Target, protein GlcG from Pseudomonadales: MHNRPVLDGNDIDQMLNAATREALANGWAVSVALVDEGGHLLAFRRLPGASPSSARIAIDKARSAALTRRPTRFFADMLAAGELGAGSLHGVIPMGGGLPVLHGEHALGGIAASGVKSEFDVLIAAAGLAALSLEQFP

Starting binder, a nanobody (VHH): QVQLQESGGGLVQPGGSLRLSCAASGSLSGVDYVGWYRQAPGKQREPVAISDSGGNAGYAEPVKGRFTISRDNAQNKVYLQMNSLKPEDTAVYYCWLLGSGIRGQSWGQGTQVTVSS

Predicted starting complex, target first:
């Protein structure tokens, strides 16, 4: 048996709040989801004006990033290159906006946004990642 | 792990320009995203600009139209051109990349940008 780090309640709150602040500061109406290393939901927020479909999509992007330990954009790029099998991978969402939550060599989960262009969804998710990474920098 | 080193920070007057540079110790060809974050005193670190492997860029709204991210894959460098600088742009700026697979994130040590009269 091995020990590994997991997201605690403070980590979860800081990440969700940072992603939410980024979206609000930019006027982006999105859903934000944070999942554990197994892809199970830890936190969720649908901002005012975000479409109902953004809720499920944000959760699915976060899960895909957690399980694959890759940005969801990686699989979108595979489809764009004609690798159609990427659309059939179990638990994978081939749409940008989801980022893996990594700490050292450990995968801790996934974070995602959905509701605007994928470049902006990724900025929102990245703001959440930066809240976790505060202790990694002087 | 890819190591990142920023340069080009400094003191600049409002309305001025700076170009930040980030040197990577390894190839950028296997990297999903490159980007720049900033952290003002007493605030959380926030993303400023992110570029994917296809050259699509996203910018935070306060910097849109003023900042431009670019990269030189031959020299393994990432740049941030910062124009029309404002006092609120004062922060430590960090280079960031997200690699493929389990390679994870890499962060630079940061470079100070101060916008003041």
């Amino acid at each position: 048996m091995h020990n590994r780090p997991v997201l605690d309640g403070n980590d979860i709150d800081q990440m969700l709040n940072a992603a939410t602040r980024e979206a609000l500061a930019n006027g982006w109406a999105v859903s934000v989801a944070l999942v554990d290393e197994g892809g199970h939901l830890l936190a969720f927020r649908r901002l005012p004006g975000a479409s109902p479909s953004s809720a499920r999509i944000a959760i699915d992007k976060a899960r895909s990033a957690a399980l694959t330990r890759r940005p969801t954009r990686f699989f979108a790029d595979m489809l764009a290159a004609g690798e159609l099998g990427a659309g059939s991978l179990h638990g994978v969402i081939p749409m940008g906006g989801g980022l893996p939550v990594l700490h050292g060599e450990h995968a801790l989960g996934g974070i995602a946004a959905s509701g605007v262009k994928s470049e902006f969804d990724v900025l929102i998710a990245a703001a959440g990642l930066a809240a976790l990474s505060l202790e990694q920098f002087p | 792990q890819v190591q990142l080193q920023e340069s080009g920070g400094g003191l600049v007057q409002p309305g001025g320009s700076l170009r930040l540079s980030c040197a990577a110790s390894g190839s950028l060809s296997g990297v999903d995203y490159v980007g720049w974050y900033r952290q003002a005193p007493g605030k959380q670190r926030e993303p400023v600009a992110i570029s994917d492997s296809g050259g699509n860029a996203g910018y935070a709204e306060p910097v849109k139209g003023r900042f431009t991210i670019s990269r030189d894959n031959a020299q393994n460098k990432v740049y941030l051109q910062m124009n029309s600088l404002k006092p609120e742009d004062t922060a430590v700026y960090y280079c960031w990349l997200l690699g493929s697979g389990i390679r994870g994130q890499s962060w630079g040590q940061g470079t100070q940008v101060t916008v003041s009269s």

The site combines a helical stretch of the target, including V122, L123, A126 and A130, with a neighbouring patch around R70, P71 and R73. At the start, the binder's framework residues Y37, R45 and P47 lie along the helix, I50 in CDR2 meets L123, and CDR1 covers P71. Numbering is sequential along each chain, not by an antibody scheme.

All structures and binding effects here come from prediction, not measurement. Each trial is compared with the incumbent, the best design up to that point.

## Trial 1: G58A

G58A, in the binder's CDR2, is predicted to favor binding. Glycine only grazes the target's E119, F120 and L123, whereas alanine rests against E119 and L123. The added methyl group probably fills a small gap over the helix. Elsewhere, the binder's Q105 picks up target L129, and its W107 picks up target A130. The variant becomes the incumbent.

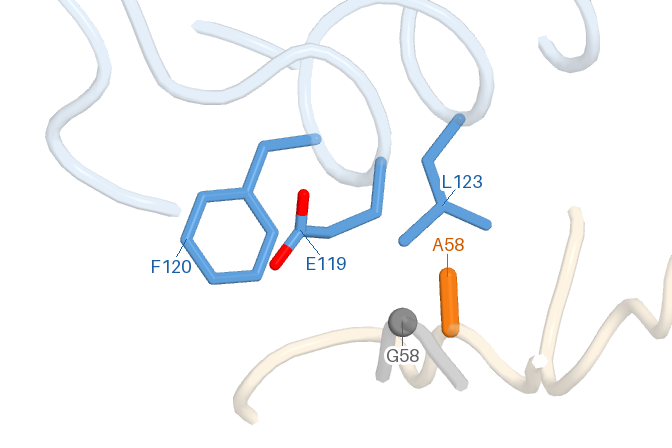
G58A beside target E119, F120 and L123, with the old side chain gray, the new one orange and the target's residues blue. In every panel, a dashed line is a polar contact in that particular model; the text goes by what most predictions agree on, which may be fewer bonds.

## Trial 2: S100P

Checked in silico, S100P in CDR3 looks like an upgrade. Serine donates or accepts a hydrogen bond at target R70, while proline gives up that bond and only brushes the arginine. The binder's I102 gains a contact with target R69. The local contacts do not explain the gain, though proline may hold the loop in a useful shape. The edit is carried forward.

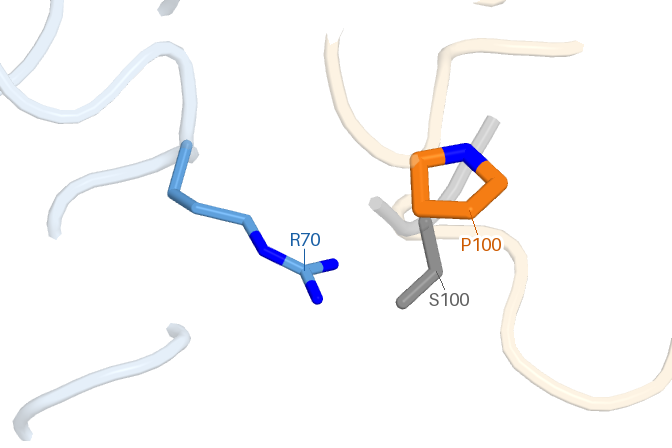
S100P with target R70.

## Trial 3: I50E

Upon I50E in CDR2, the complex is predicted to form far less readily. Isoleucine lies against the target's V122 and L123; with glutamate, the binder cannot be placed reliably on the target at all. Burying a carboxylate against these two hydrocarbon side chains would strip away its water without offering a partner, which is the likely cost. The incumbent stays.

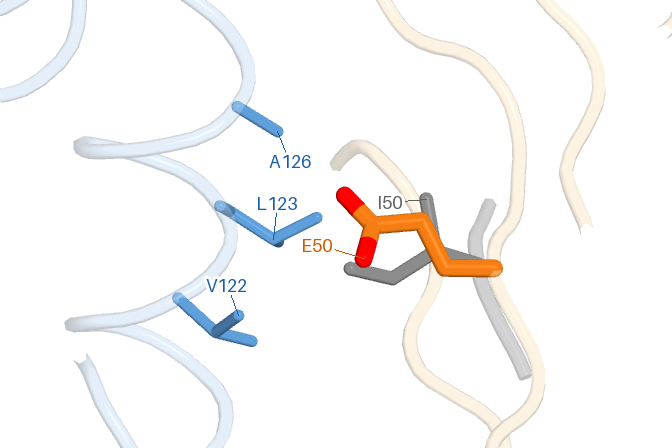
I50E with target V122, L123 and A126.

## Trial 4: D32L and I102T

It would seem that D32L in CDR1, together with I102T in CDR3, leaves predicted affinity much lower. D32 forms a salt bridge with target R70 and touches P71. Leucine loses the bridge, keeps P71 and reaches F74. I102 lies against target R69 and E105, but the smaller, more polar threonine holds no lasting contact. Either edit could be responsible, and both are dropped.

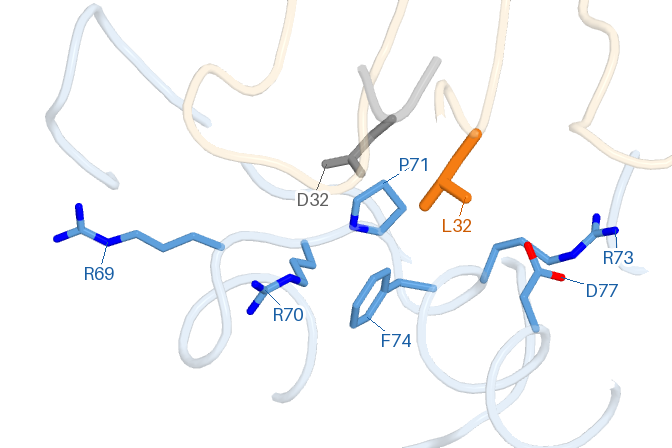
D32L with target R69, R70, P71, R73, F74 and D77.

## Trial 5: Q105W

What Q105W in CDR3 does is reduce predicted binding. Glutamine rests on target L129, while tryptophan meets target L102 and F137 instead, and the binder shifts position. Among other changes, the binder's Y33 and D52 gain contact with target R73, and its P47 leaves target E22. The bulky ring may find its hydrophobic partners only by disturbing the overall fit. Q105 is retained.

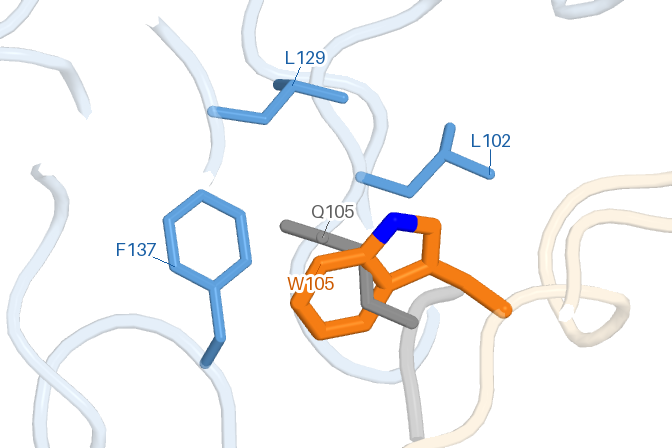
Q105W with target L102, L129 and F137.

## Trial 6: Y33M

Y33M, in CDR1, favors binding in the prediction. Tyrosine touches the target's P71, L99 and V122, and methionine keeps the first two. Elsewhere, the binder's N56 gains hydrogen bonds to target R73 and D77, and its K64 gains a salt bridge with target E119. The bridge from binder D52 to target R73 is among the contacts lost.

Since position 33 itself touches less, the benefit may come from flexible methionine letting the surrounding polar contacts rearrange. This design is the new incumbent.

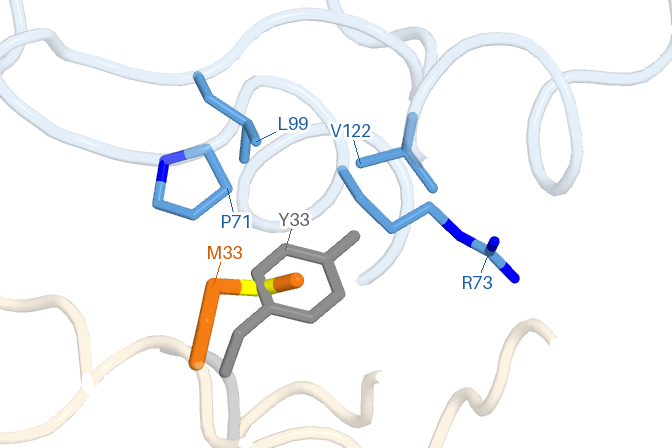
Y33M with target P71, R73, L99 and V122.

## Trial 7: D52S

Checked in silico, D52S in CDR2 looks like a wash. Aspartate sits close to the like charge of target D77, whereas serine hydrogen-bonds to D77 and touches R73. That seems a good local trade, but the binder's N56 loses its own bond to D77, and its R103 loses a salt bridge with target E105. Gains and losses plausibly cancel, and D52 stays.

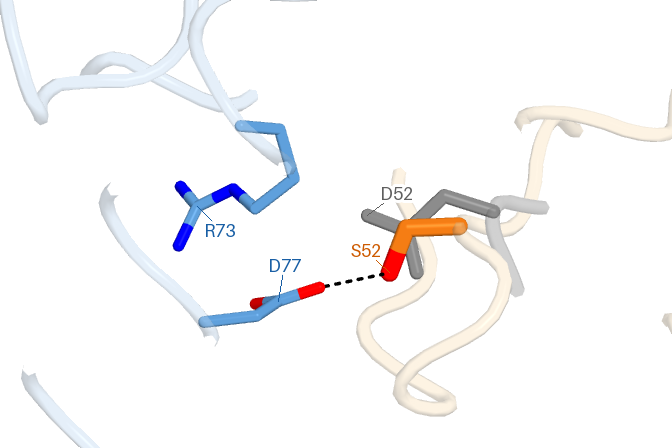
D52S with target R73 and D77.

## Trial 8: A58S

Upon A58S, the modelled complex forms about as readily as before. Serine keeps alanine's contacts with target E119 and L123 and adds a hydrogen bond to the E119 backbone. The bond may merely repay the cost of taking the hydroxyl out of water. Either small side chain appears to serve, and the incumbent keeps alanine.

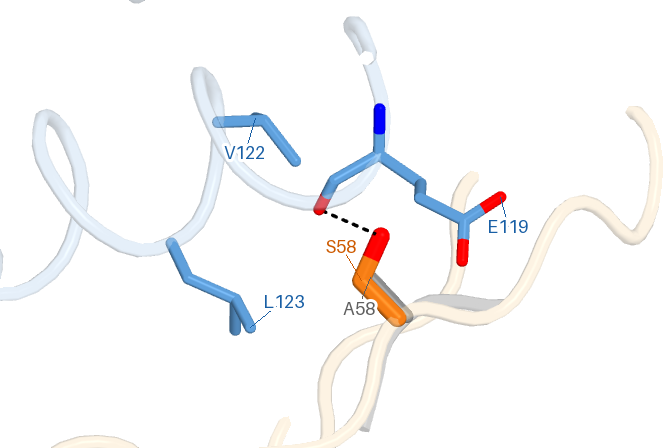
A58S with target E119, V122 and L123.

## Trial 9: D52R and A58S

It would seem that D52R combined with A58S leaves expected affinity far lower. Arginine removes the repulsion with target D77 but presses a positive charge against target R73. The binder moves, and its S58 only skims the helix. Its I50 loses target V122 and L123, and its N56 loses the bond to R73.

A58S alone is neutral on this same incumbent, so the arginine is the likely cause, through charge, bulk or both. Neither edit is kept.

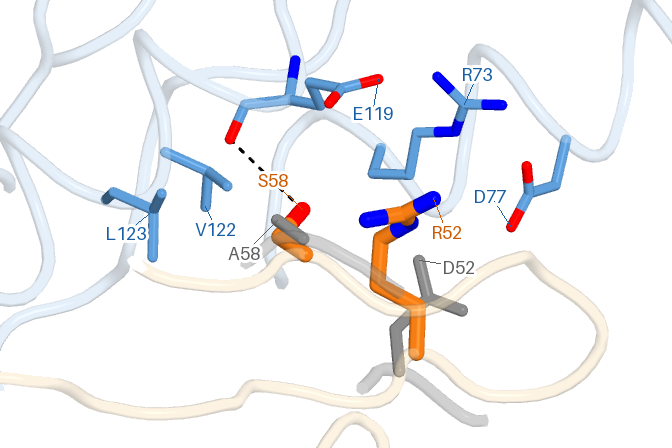
D52R and A58S with target R73, D77, E119, V122 and L123.

## Trial 10: G104N

What G104N in the binder's CDR3 does is reduce computed binding. The glycine lightly touches the target's L102, H103 and G104, while asparagine makes no persistent contact. Next door, the binder's R103 loses its contact and backbone hydrogen bond with target G104, and small gains elsewhere do not compensate. Glycine probably permits a backbone shape or close approach that asparagine cannot match. The incumbent stands.

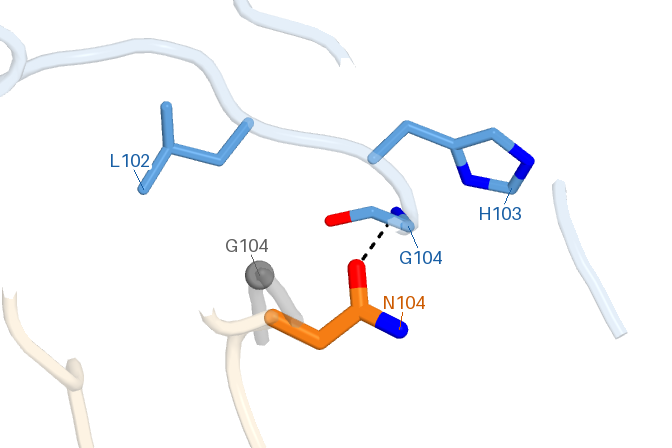
Binder G104N with the target's L102, H103 and G104.

## Trial 11: D32V and M33Y

D32V with M33Y, both in CDR1, is predicted to favor binding. Valine gives up aspartate's salt bridge with target R70 but nestles against P71, R73 and F74. The restored tyrosine adds target R73 and V122 to methionine's P71 and L99. The binder resettles, and its D52 regains the salt bridge with R73, though it now lies near the like charge of target E119. Framework Y37 and Q44 lose hydrogen bonds to the target backbone.

Both edits enter the incumbent. It differs from the trial 2 design only by D32V, which suggests that valine is an asset alongside tyrosine, perhaps because the pair covers the P71 patch well.

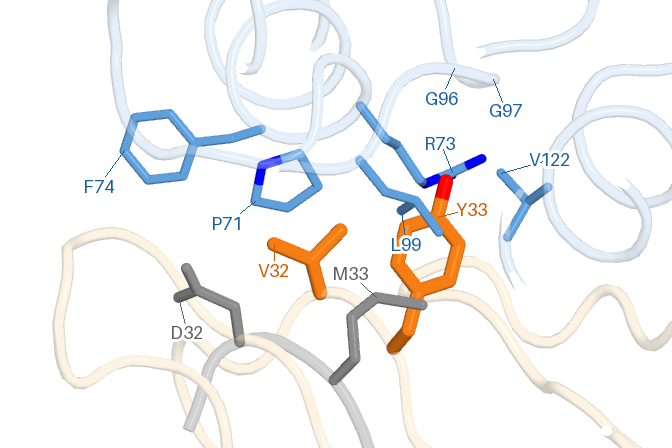
D32V and M33Y with target P71, R73, F74, G96, G97, L99 and V122.

## Trial 12: I102W and R103K

Checked in silico, I102W with R103K in CDR3 looks like a downgrade. Isoleucine touches the target's E105, H106 and A107, and tryptophan trades A107 for R69. Lysine preserves arginine's salt bridge with E105. Earlier in the loop, the binder's P100 loses target R70, and its G101 loses a backbone hydrogen bond with target R69. The large ring may displace the loop, but the two edits are not tested separately. Both are discarded.

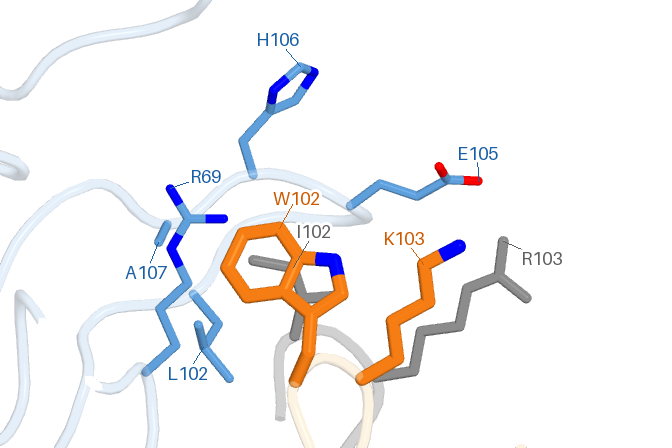
I102W and R103K with target R69, L102, E105, H106 and A107.

## Trial 13: Y33R and A58V

Upon Y33R with A58V, the complex is predicted to form much less readily. In the incumbent, Y33 spans the target's P71, R73, L99 and V122, and A58 fits against E119, F120 and L123. The variant yields no trustworthy binding arrangement. Arginine would bring positive charge beside R73, and valine might crowd the helix, but their effects cannot be told apart. The incumbent is unchanged.

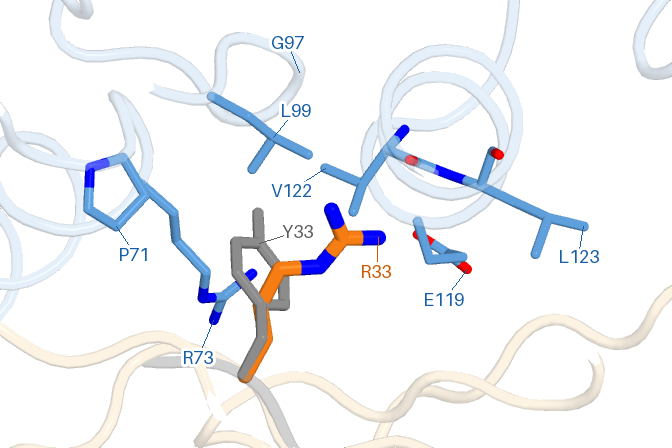
Y33R, laid onto the earlier design's pose, with target P71, R73, G97, L99, E119, V122 and L123.

## Trial 14: Y33K

It would seem that Y33K leaves predicted affinity far lower. Tyrosine's contacts with target P71, R73, L99 and V122 give way to a complex too uncertain to interpret. This single edit suggests that a positive charge is unwelcome on a largely nonpolar patch bordered by R73, which would also fit Y33R. Tyrosine stays.

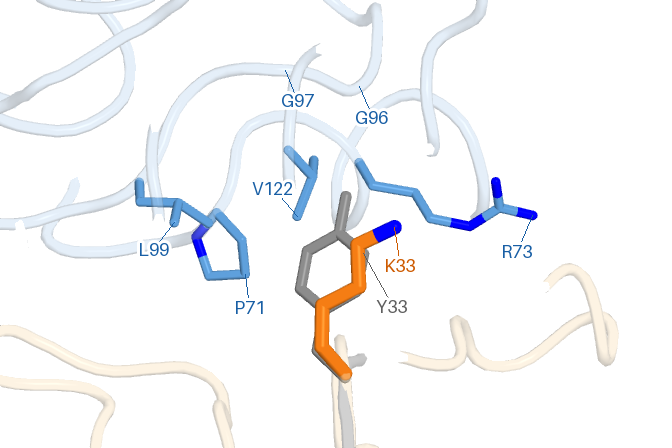
Y33K, laid onto the earlier design's pose, with target P71, R73, G96, G97, L99 and V122.

## Trial 15: Y33L

What Y33L does is sharply reduce modelled binding. Leucine keeps target P71 but loses R73, L99 and V122. The binder shifts, pulling its V32 off target R73 and F74 and its D52 off R73. Hydrophobicity alone is evidently insufficient: short, branched leucine may lack the reach that lets tyrosine and methionine meet L99. The edit is not kept.

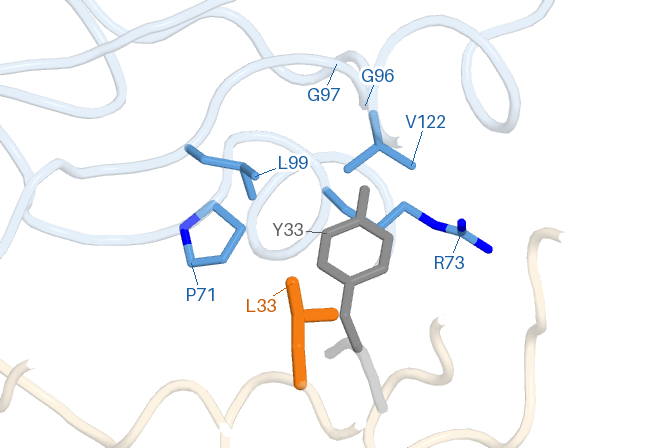
Y33L with target P71, R73, G96, G97, L99 and V122.

## The best design

The overall best comes from trial 11 and carries D32V, G58A and S100P, with the original Y33 restored. It is predicted to bind far better than the start, with a confidently modelled interface.

Final binder: QVQLQESGGGLVQPGGSLRLSCAASGSLSGVVYVGWYRQAPGKQREPVAISDSGGNAAYAEPVKGRFTISRDNAQNKVYLQMNSLKPEDTAVYYCWLLGPGIRGQSWGQGTQVTVSS

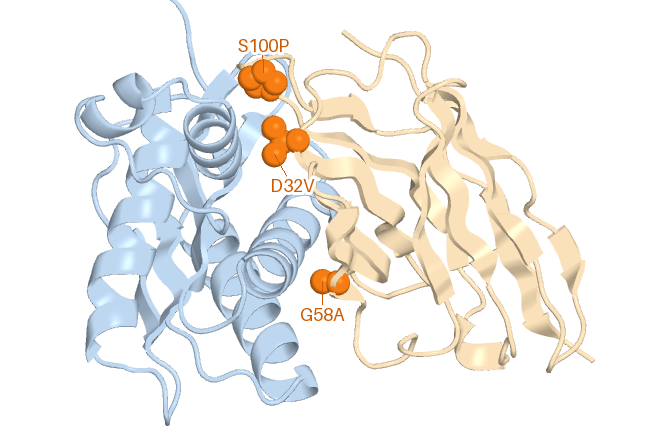
The whole final complex, with the target pale blue, the binder pale orange and the side chains that differ from the start as orange spheres.

## What this target wants

The predictions favor nonpolar coverage of two areas. Over target P71, they favor valine at binder position 32 and an uncharged, far-reaching side chain at 33: tyrosine with V32, or methionine in the designs with D32. Along the target helix, they favor hydrophobic I50 and a small alanine or serine at 58, with framework Y37, R45 and P47 completing the contact.

Near target R73, binder position 52 accepts aspartate or serine. In CDR3, the predictions favor P100 and G104, and the best design keeps I102 and R103 against target E105.

They argue against glutamate at binder position 50, lysine or leucine at 33, asparagine at 104 and tryptophan at 105. Arginine at 52 is probably harmful too, while arginine at 33 and replacements at 102 are suspect only from paired edits.